Side-chain changes in a minibinder against a DUF1844 domain-containing protein

The target was a DUF1844 domain-containing protein from Desulfovibrionales.

Target sequence: MSEKNEEKIIVNDRRVKLDDDEPSESEARKLAEKKMAHDYEEASKNKELHFPKVDFSTFIISLSSSALVHLGEVPEPESGKTQPNLALAKHTIDVLGILEEKTKGNLTVQEEKLLRDVLFDLRMKYVQKAG

Starting binder sequence: SDEDYSLDELREMIEAAKEDPDKALRFYRTVFSMMRRAAERAREDPEAGERARAIYNLFVEFYAFSGSLRDEDPERYLRISRARSEALAEFRRQ

Here is the predicted structure of the unmutated complex.
Amino acid sequence: MSEKNEEKIIVNDRRVKLDDDEPSESEARKLAEKKMAHDYEEASKNKELHFPKVDFSTFIISLSSSALVHLGEVPEPESGKTQPNLALAKHTIDVLGILEEKTKGNLTVQEEKLLRDVLFDLRMKYVQKAG
Amino acid sequence: SDEDYSLDELREMIEAAKEDPDKALRFYRTVFSMMRRAAERAREDPEAGERARAIYNLFVEFYAFSGSLRDEDPERYLRISRARSEALAEFRRQ
């Protein structure tokens, strides 16, 4: 009679403690990721930064200008020459295409238009060069 | 020639081209010529390679500015885009 009650208590204690007091591995990872993101931003606060602020639009323009280099539409800084590499151009344009798909429904009107227009322009230039 | 401007002078040309799109053609001509010259010198001088990269970064800054105009001032956007295409066509013929 008494041992029956102790078995019930032991089972309840283990389940309650595991479920209530400790985060799952998924929750622990999310907390660590939040801490790292916070620490990353704190490390930069008092440093003088000489680069323009990055946002989605400047990120897309930077990828677009890399594609323009590979299309031969702007000189490479390392060589000072226009030297097409159509395989790498297609690769870079396809990365932008992945970004359009993965960001669908999550962009501002301006960001969506920029990405769509950049992709159309780059693809048109690729077809002209590949043709 | 003599289109070997300082980076600060190129930044001044960017600000002028932001104010007046008729000046974008001069900026693109200058930037392409200076990139070529710096890259050619980089074979003998690593600091010229860093300079070519810095000039390219200024091109990217103005390119990003022009993109920001698409909705606000499409006529200026188109003039700047045409200026780039014209400067590139001239650069290729050299």
């Amino acid at each position: 009679m008494s041992e029956k009650n102790e078995e019930k208590i032991i089972v309840n204690d283990r389940r309650v403690k595991l479920d209530d007091d400790e985060p799952s591995e998924s929750e622990a990872r999310k907390l660590a990721e939040k801490k790292m993101a916070h620490d990353y931003e704190e490390a930069s606060k008092n440093k003088e930064l000489h680069f323009p602020k990055v946002d989605f639009s400047t990120f897309i323009i930077s990828l677009s200008s890399s594609a323009l280099v590979h299309l031969g539409e702007v000189p490479e800084p390392e060589s000072g020459k226009t030297q097409p590499n159509l395989a790498l151009a297609k690769h870079t344009i396809d990365v932008l295409g992945i970004l359009e798909e993965k960001t669908k429904g999550n962009l501002t009107v301006q960001e969506e238009k920029l990405l769509r227009d950049v992709l159309f322009d780059l693809r048109m230039k690729y077809v002209q060069k590949a043709g | 020639s003599d289109e070997d401007y300082s980076l600060d002078e190129l930044r001044e040309m960017i600000e002028a081209a932001k104010e007046d799109p008729d000046k974008a053609l001069r900026f693109y001509r200058t930037v392409f010529s200076m990139m070529r010259r710096a890259a050619e010198r980089a074979r003998e001088d690593p600091e010229a390679g860093e300079r070519a990269r810095a000039i390219y970064n200024l091109f990217v800054e103005f390119y990003a500015f022009s993109g920001s105009l698409r909705d606000e001032d499409p006529e200026r956007y188109l003039r700047i885009s045409r200026a780039r295409s014209e400067a590139l066509a001239e650069f290729r013929r050299q």

All structures and binding outcomes described here were computed, and none was measured.

The first step was A39Y, in the binder's second helix, where the alanine rested against S79 in a target loop. Predicted binding was weaker. The variant could not be placed reliably on the target, perhaps because a tyrosine ring needed more room than the loop allowed.

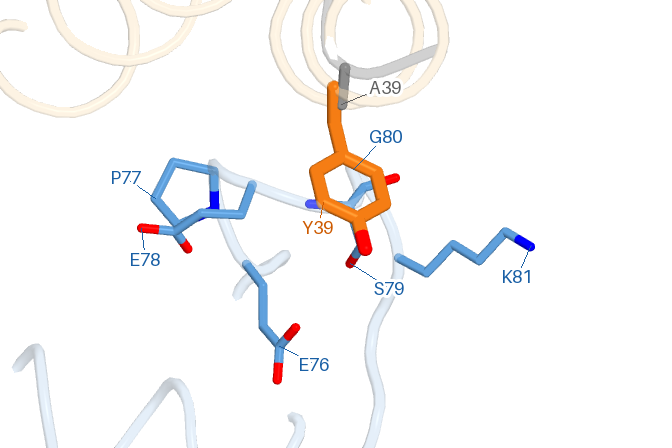
A39Y laid onto the earlier pose beside target residues E76 to K81, with the old side chain gray, the new one orange and the target's residues blue. Each close-up shows one of several predicted models, with close polar atoms joined by dashes; a bond that most other predictions lack is treated as absent in the text.

Again from the starting design, F59Y and V60L were made together in the third helix. F59 lay against the target's V74, while V60 just grazed its I61 and S65. The pair came out behind in the prediction. No dependable binding mode emerged, and the loss could not be assigned to either mutation.

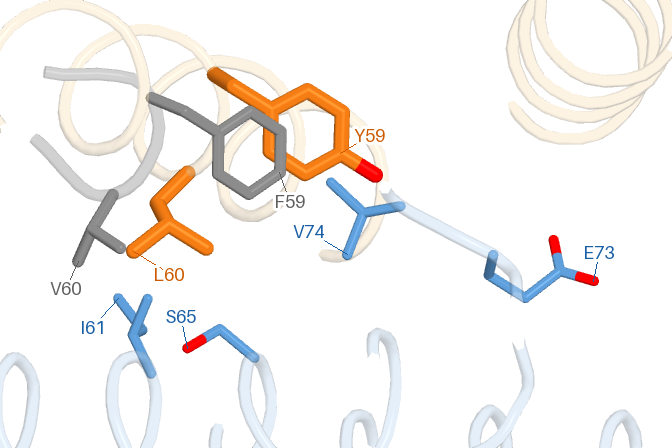
F59Y and V60L with target residues I61, S65, E73 and V74.

A39L put a leucine in place of the alanine next to the target's S79. Predicted binding weakened, and the binder's placement was uncertain. With both an aromatic and an aliphatic replacement falling behind, size seemed the likeliest problem.

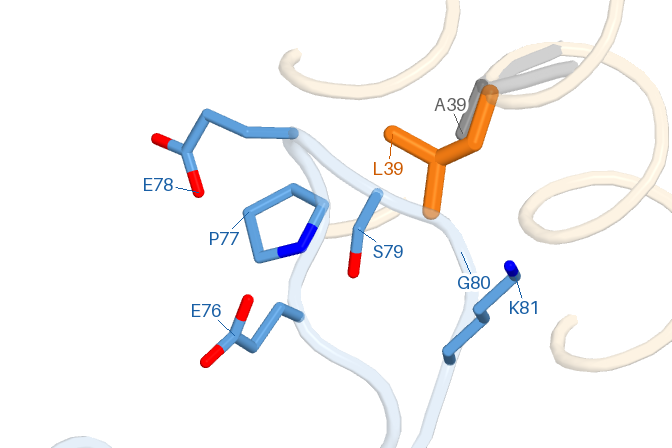
A39L laid onto the earlier pose, alongside target residues E76 to K81.

R53I removed a third-helix arginine that formed a salt bridge with the target's E78. Predicted binding was essentially unchanged, and the arginine stayed. The isoleucine made no consistent target contact, so the bridge probably contributed little, as is common for charge pairs open to water.

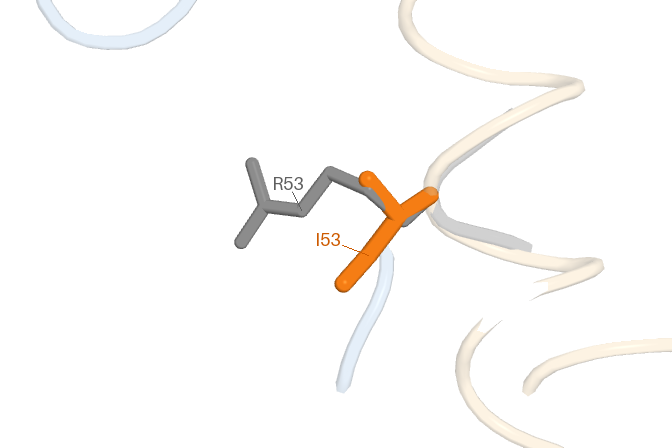
R53I, with the old binder laid onto the new pose and no target residue near enough to draw.

F59G stripped away the binder ring that leaned on the target's V74. The variant came out about level in the prediction and was not kept. Glycine had no lasting contact with the target, which suggested that this ring was dispensable, possibly because the binder's F32 also covered V74.

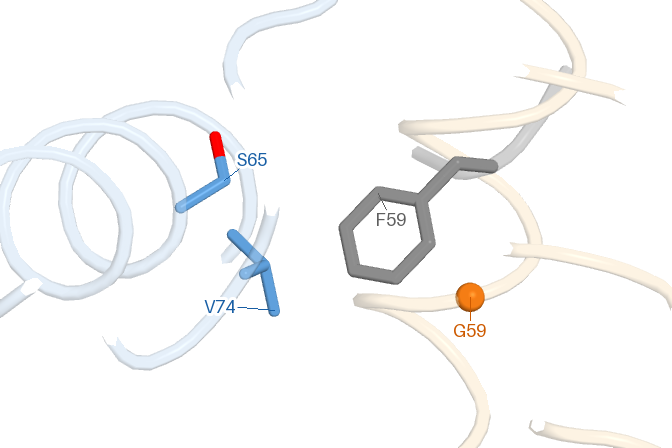
F59G with target residues S65 and V74.

Y56F took the hydroxyl off a third-helix tyrosine that hydrogen-bonded to the target's S65 and sat against its V69 and P77. Predicted binding was much stronger, and this became the best design so far. The phenylalanine nestled among the same target residues and also reached V74. This largely nonpolar site probably suited a bare ring, the hydrogen bond having failed to repay the cost of burying a hydroxyl.

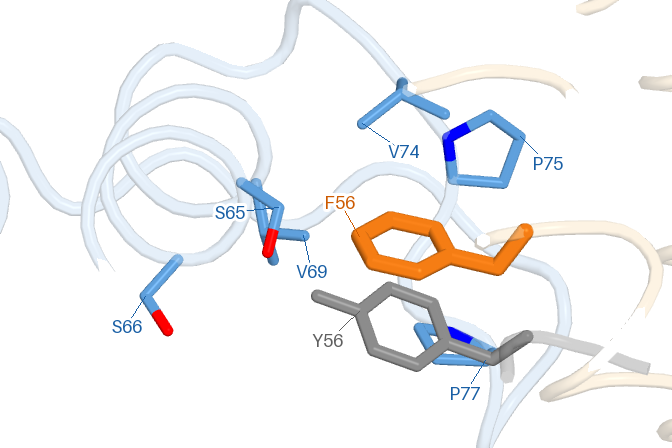
Y56F among target residues S65, S66, V69, V74, P75 and P77.

With F56 in place, the next step was Y63L, two turns along the same helix. The tyrosine touched the target's L68 and K125 and hydrogen-bonded to its D121 and K125. The variant fell far behind in the prediction. It had no convincing docked arrangement, presumably because leucine supplied neither the ring's reach nor its polar tip.

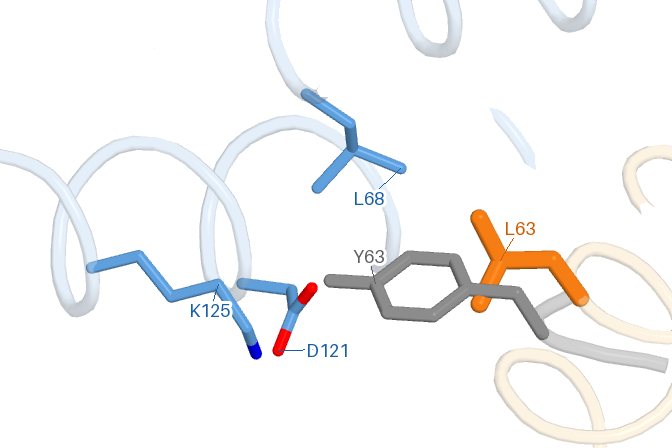
Y63L with target residues L68, D121 and K125.

In the binder's fourth helix, R92Y replaced an arginine that hydrogen-bonded to the backbone of the target's G72 while lying near its positively charged K129. Predicted binding was much weaker, and the complex was poorly defined. The backbone bond may have mattered more than any repulsion from the lysine.

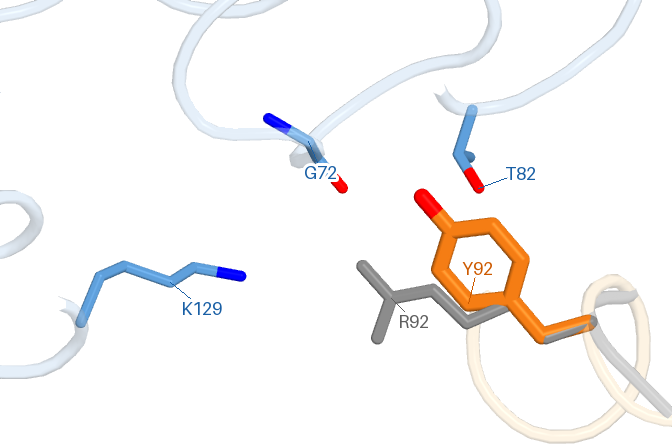
R92Y laid onto the earlier pose, near target residues G72, T82 and K129.

V60L and Y77M came next, as a pair. In the best design so far, V60 touched the target's S65, and Y77, in the fourth helix, hydrogen-bonded to the target's D121. This design came out far ahead in the prediction, and both mutations were carried forward. L60 reached the target's I61 as well as S65, whereas M77 had no regular partner across the interface. Nearby, the backbone of binder S68 gained a hydrogen bond to target K113, and binder D71 formed a salt bridge with target R116, although binder R70 also approached that like charge. Fuller packing by leucine or a resettling after loss of the tyrosine could have helped, but neither mutation was tested alone.

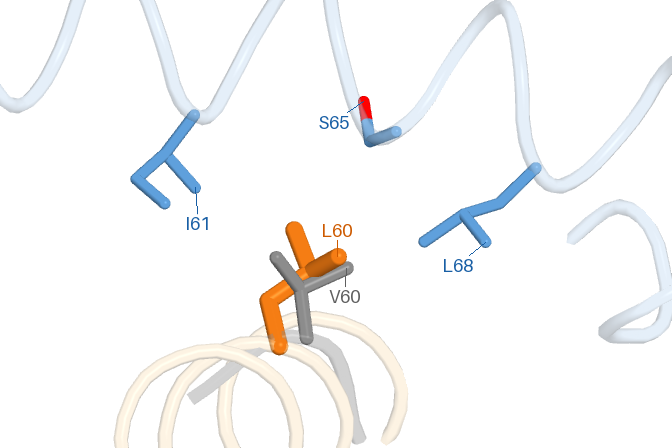
V60L with target residues I61, S65 and L68.

R36L changed a second-helix arginine that only brushed the target's G80. Predicted binding became much weaker. The leucine settled against G80, while the binder's F91 lost touch with the target's T82. The loop may have been nudged, though such small contact changes hardly explained so large a loss.

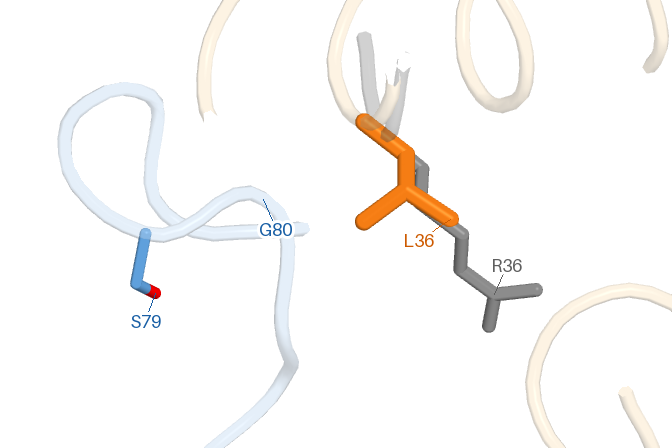
R36L beside target residues S79 and G80.

A52M lengthened a third-helix alanine that was in marginal contact with the target's P77. It came out behind in the prediction. Yet the methionine pressed against P77, and the target's T82 gained packing from binder L88 and a hydrogen bond from binder R92. The contacts did not account for this result.

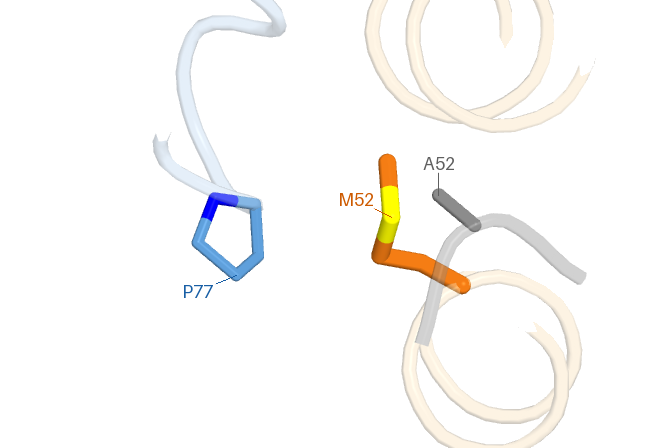
A52M next to target residue P77.

Y63F and F91L were then combined. Binder Y63 by now lay against the target's L68 and D121, with a hydrogen bond to the latter, and binder F91 covered the target's P75 and T82. Predicted binding was far weaker. F63 kept the packing without the hydrogen bond, and L91 held only P75. New contacts from binder F59 to target L68 and from binder L88 to target P75 evidently did not compensate. The missing hydroxyl, the smaller side chain at 91, or both could have been responsible.

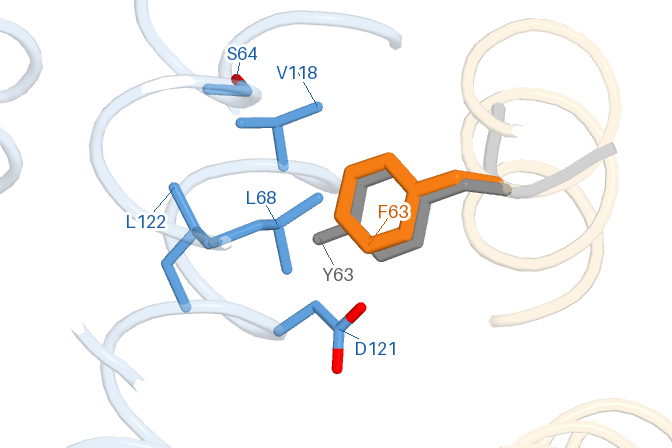
Y63F with target residues S64, L68, V118, D121 and L122.

R92A cut back the binder arginine that bonded to the target's G72 backbone near K129. The prediction put it far behind, with no trustworthy placement. Since a small replacement and a bulky one both fared badly, the likely cause was loss of the arginine's long reach as a hydrogen-bond donor.

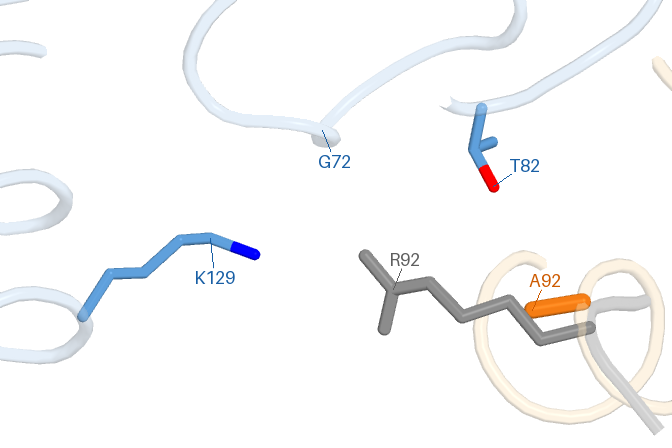
R92A with target residues G72, T82 and K129.

F56Y restored the hydroxyl to the binder ring seated among the target's S65, V69, V74 and P77. Much weaker predicted binding followed. The tyrosine lost V69 and did not recover its hydrogen bond to S65, while binder M35 and F91 parted from target P77 and T82, respectively. This supported the idea that a hydroxyl here spoiled a close nonpolar fit.

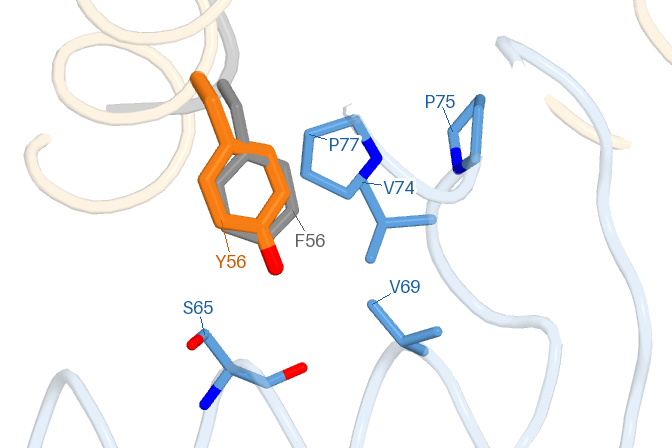
F56Y among target residues S65, V69, V74, P75 and P77.

Y63R put a positive charge where the binder's tyrosine met the target's L68 and acidic D121. The variant came out far behind in the prediction. Instead of forming a salt bridge to D121, the binder docked differently, its arginine hydrogen-bonding to the target's Y126 and touching A130. A flexible, charged chain apparently could not stand in for the tyrosine.

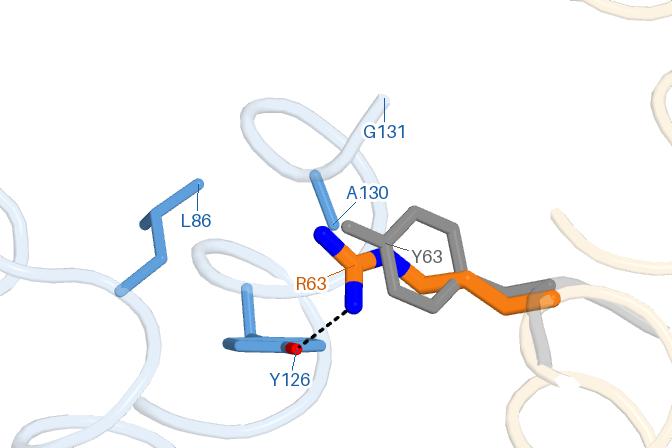
Y63R, with the old binder laid onto the new pose, and target residues L86, Y126, A130 and G131.

G67D added an acidic side chain to a third-helix glycine that scarcely reached the target's D117. Predicted binding was much weaker, and no reliable complex was obtained. A carboxylate so near the target's D117 and D121 would probably have been repelled.

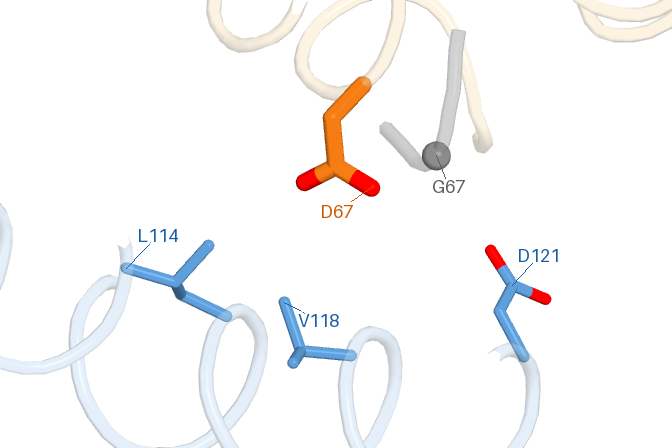
G67D with target residues L114, V118 and D121.

G67L placed a leucine at that same glycine, on the fringe of the target's D117. Predicted binding was stronger, and the mutation was kept. The leucine lay against the target's V118 and D121, and the target's K113 lost its hydrogen bond to binder S68 but gained packing from binder D71. There seemed to be space here for a nonpolar side chain, and leucine may also have steadied the helix better than glycine.

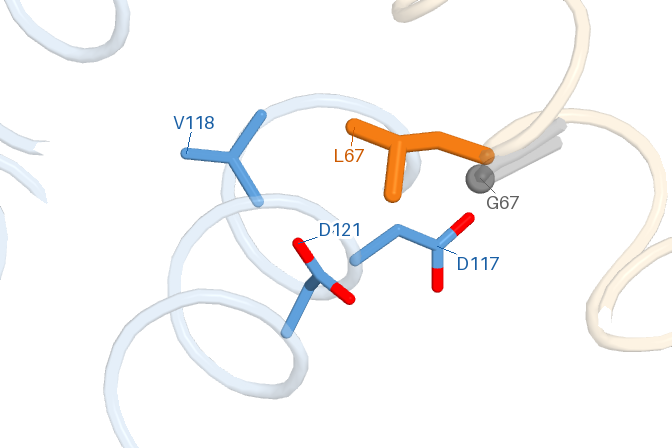
G67L with target residues D117, V118 and D121.

The best design overall carried Y56F, V60L, G67L and Y77M, and its predicted binding was much stronger than that of the start.

Final binder sequence: SDEDYSLDELREMIEAAKEDPDKALRFYRTVFSMMRRAAERAREDPEAGERARAIFNLFLEFYAFSLSLRDEDPERMLRISRARSEALAEFRRQ

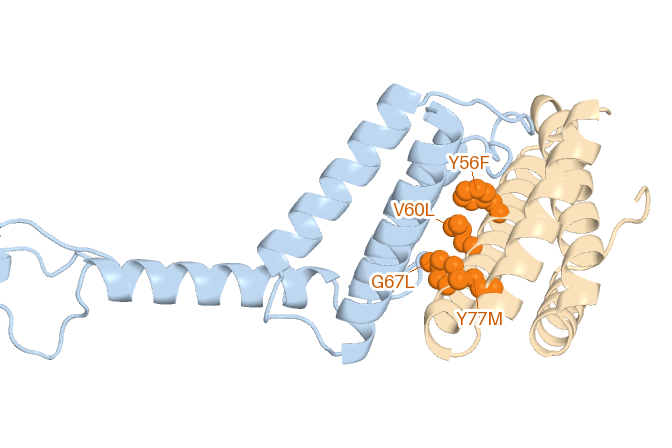
The whole final complex, with the target pale blue, the binder pale orange and the side chains that differ from the start as orange spheres.

Taken together, the predictions favored a largely nonpolar face along the binder's third helix: phenylalanine at 56 against the target's V69, V74 and P77, and leucine at 67 against its V118. Leucine at 60, on the target's I61 and S65, was favored in combination with methionine at 77. Among the binder's polar residues, the predictions preferred tyrosine at 63, spanning the target's L68 and D121, and arginine at 92, reaching the backbone of the target's G72. They also preferred alanine at binder positions 39 and 52 and arginine at 36, all facing the target's loop. The binder's R53 and F59 seemed to matter less, at least in the starting design.

The changes to avoid, by these predictions, were a hydroxyl on the ring at binder position 56, an acid at 67, extra bulk at 39 or 52, leucine at 36, and replacement of Y63 or R92. An added contact or hydrogen bond did not by itself mean stronger predicted binding; the side chain apparently had to match its site in both size and polarity.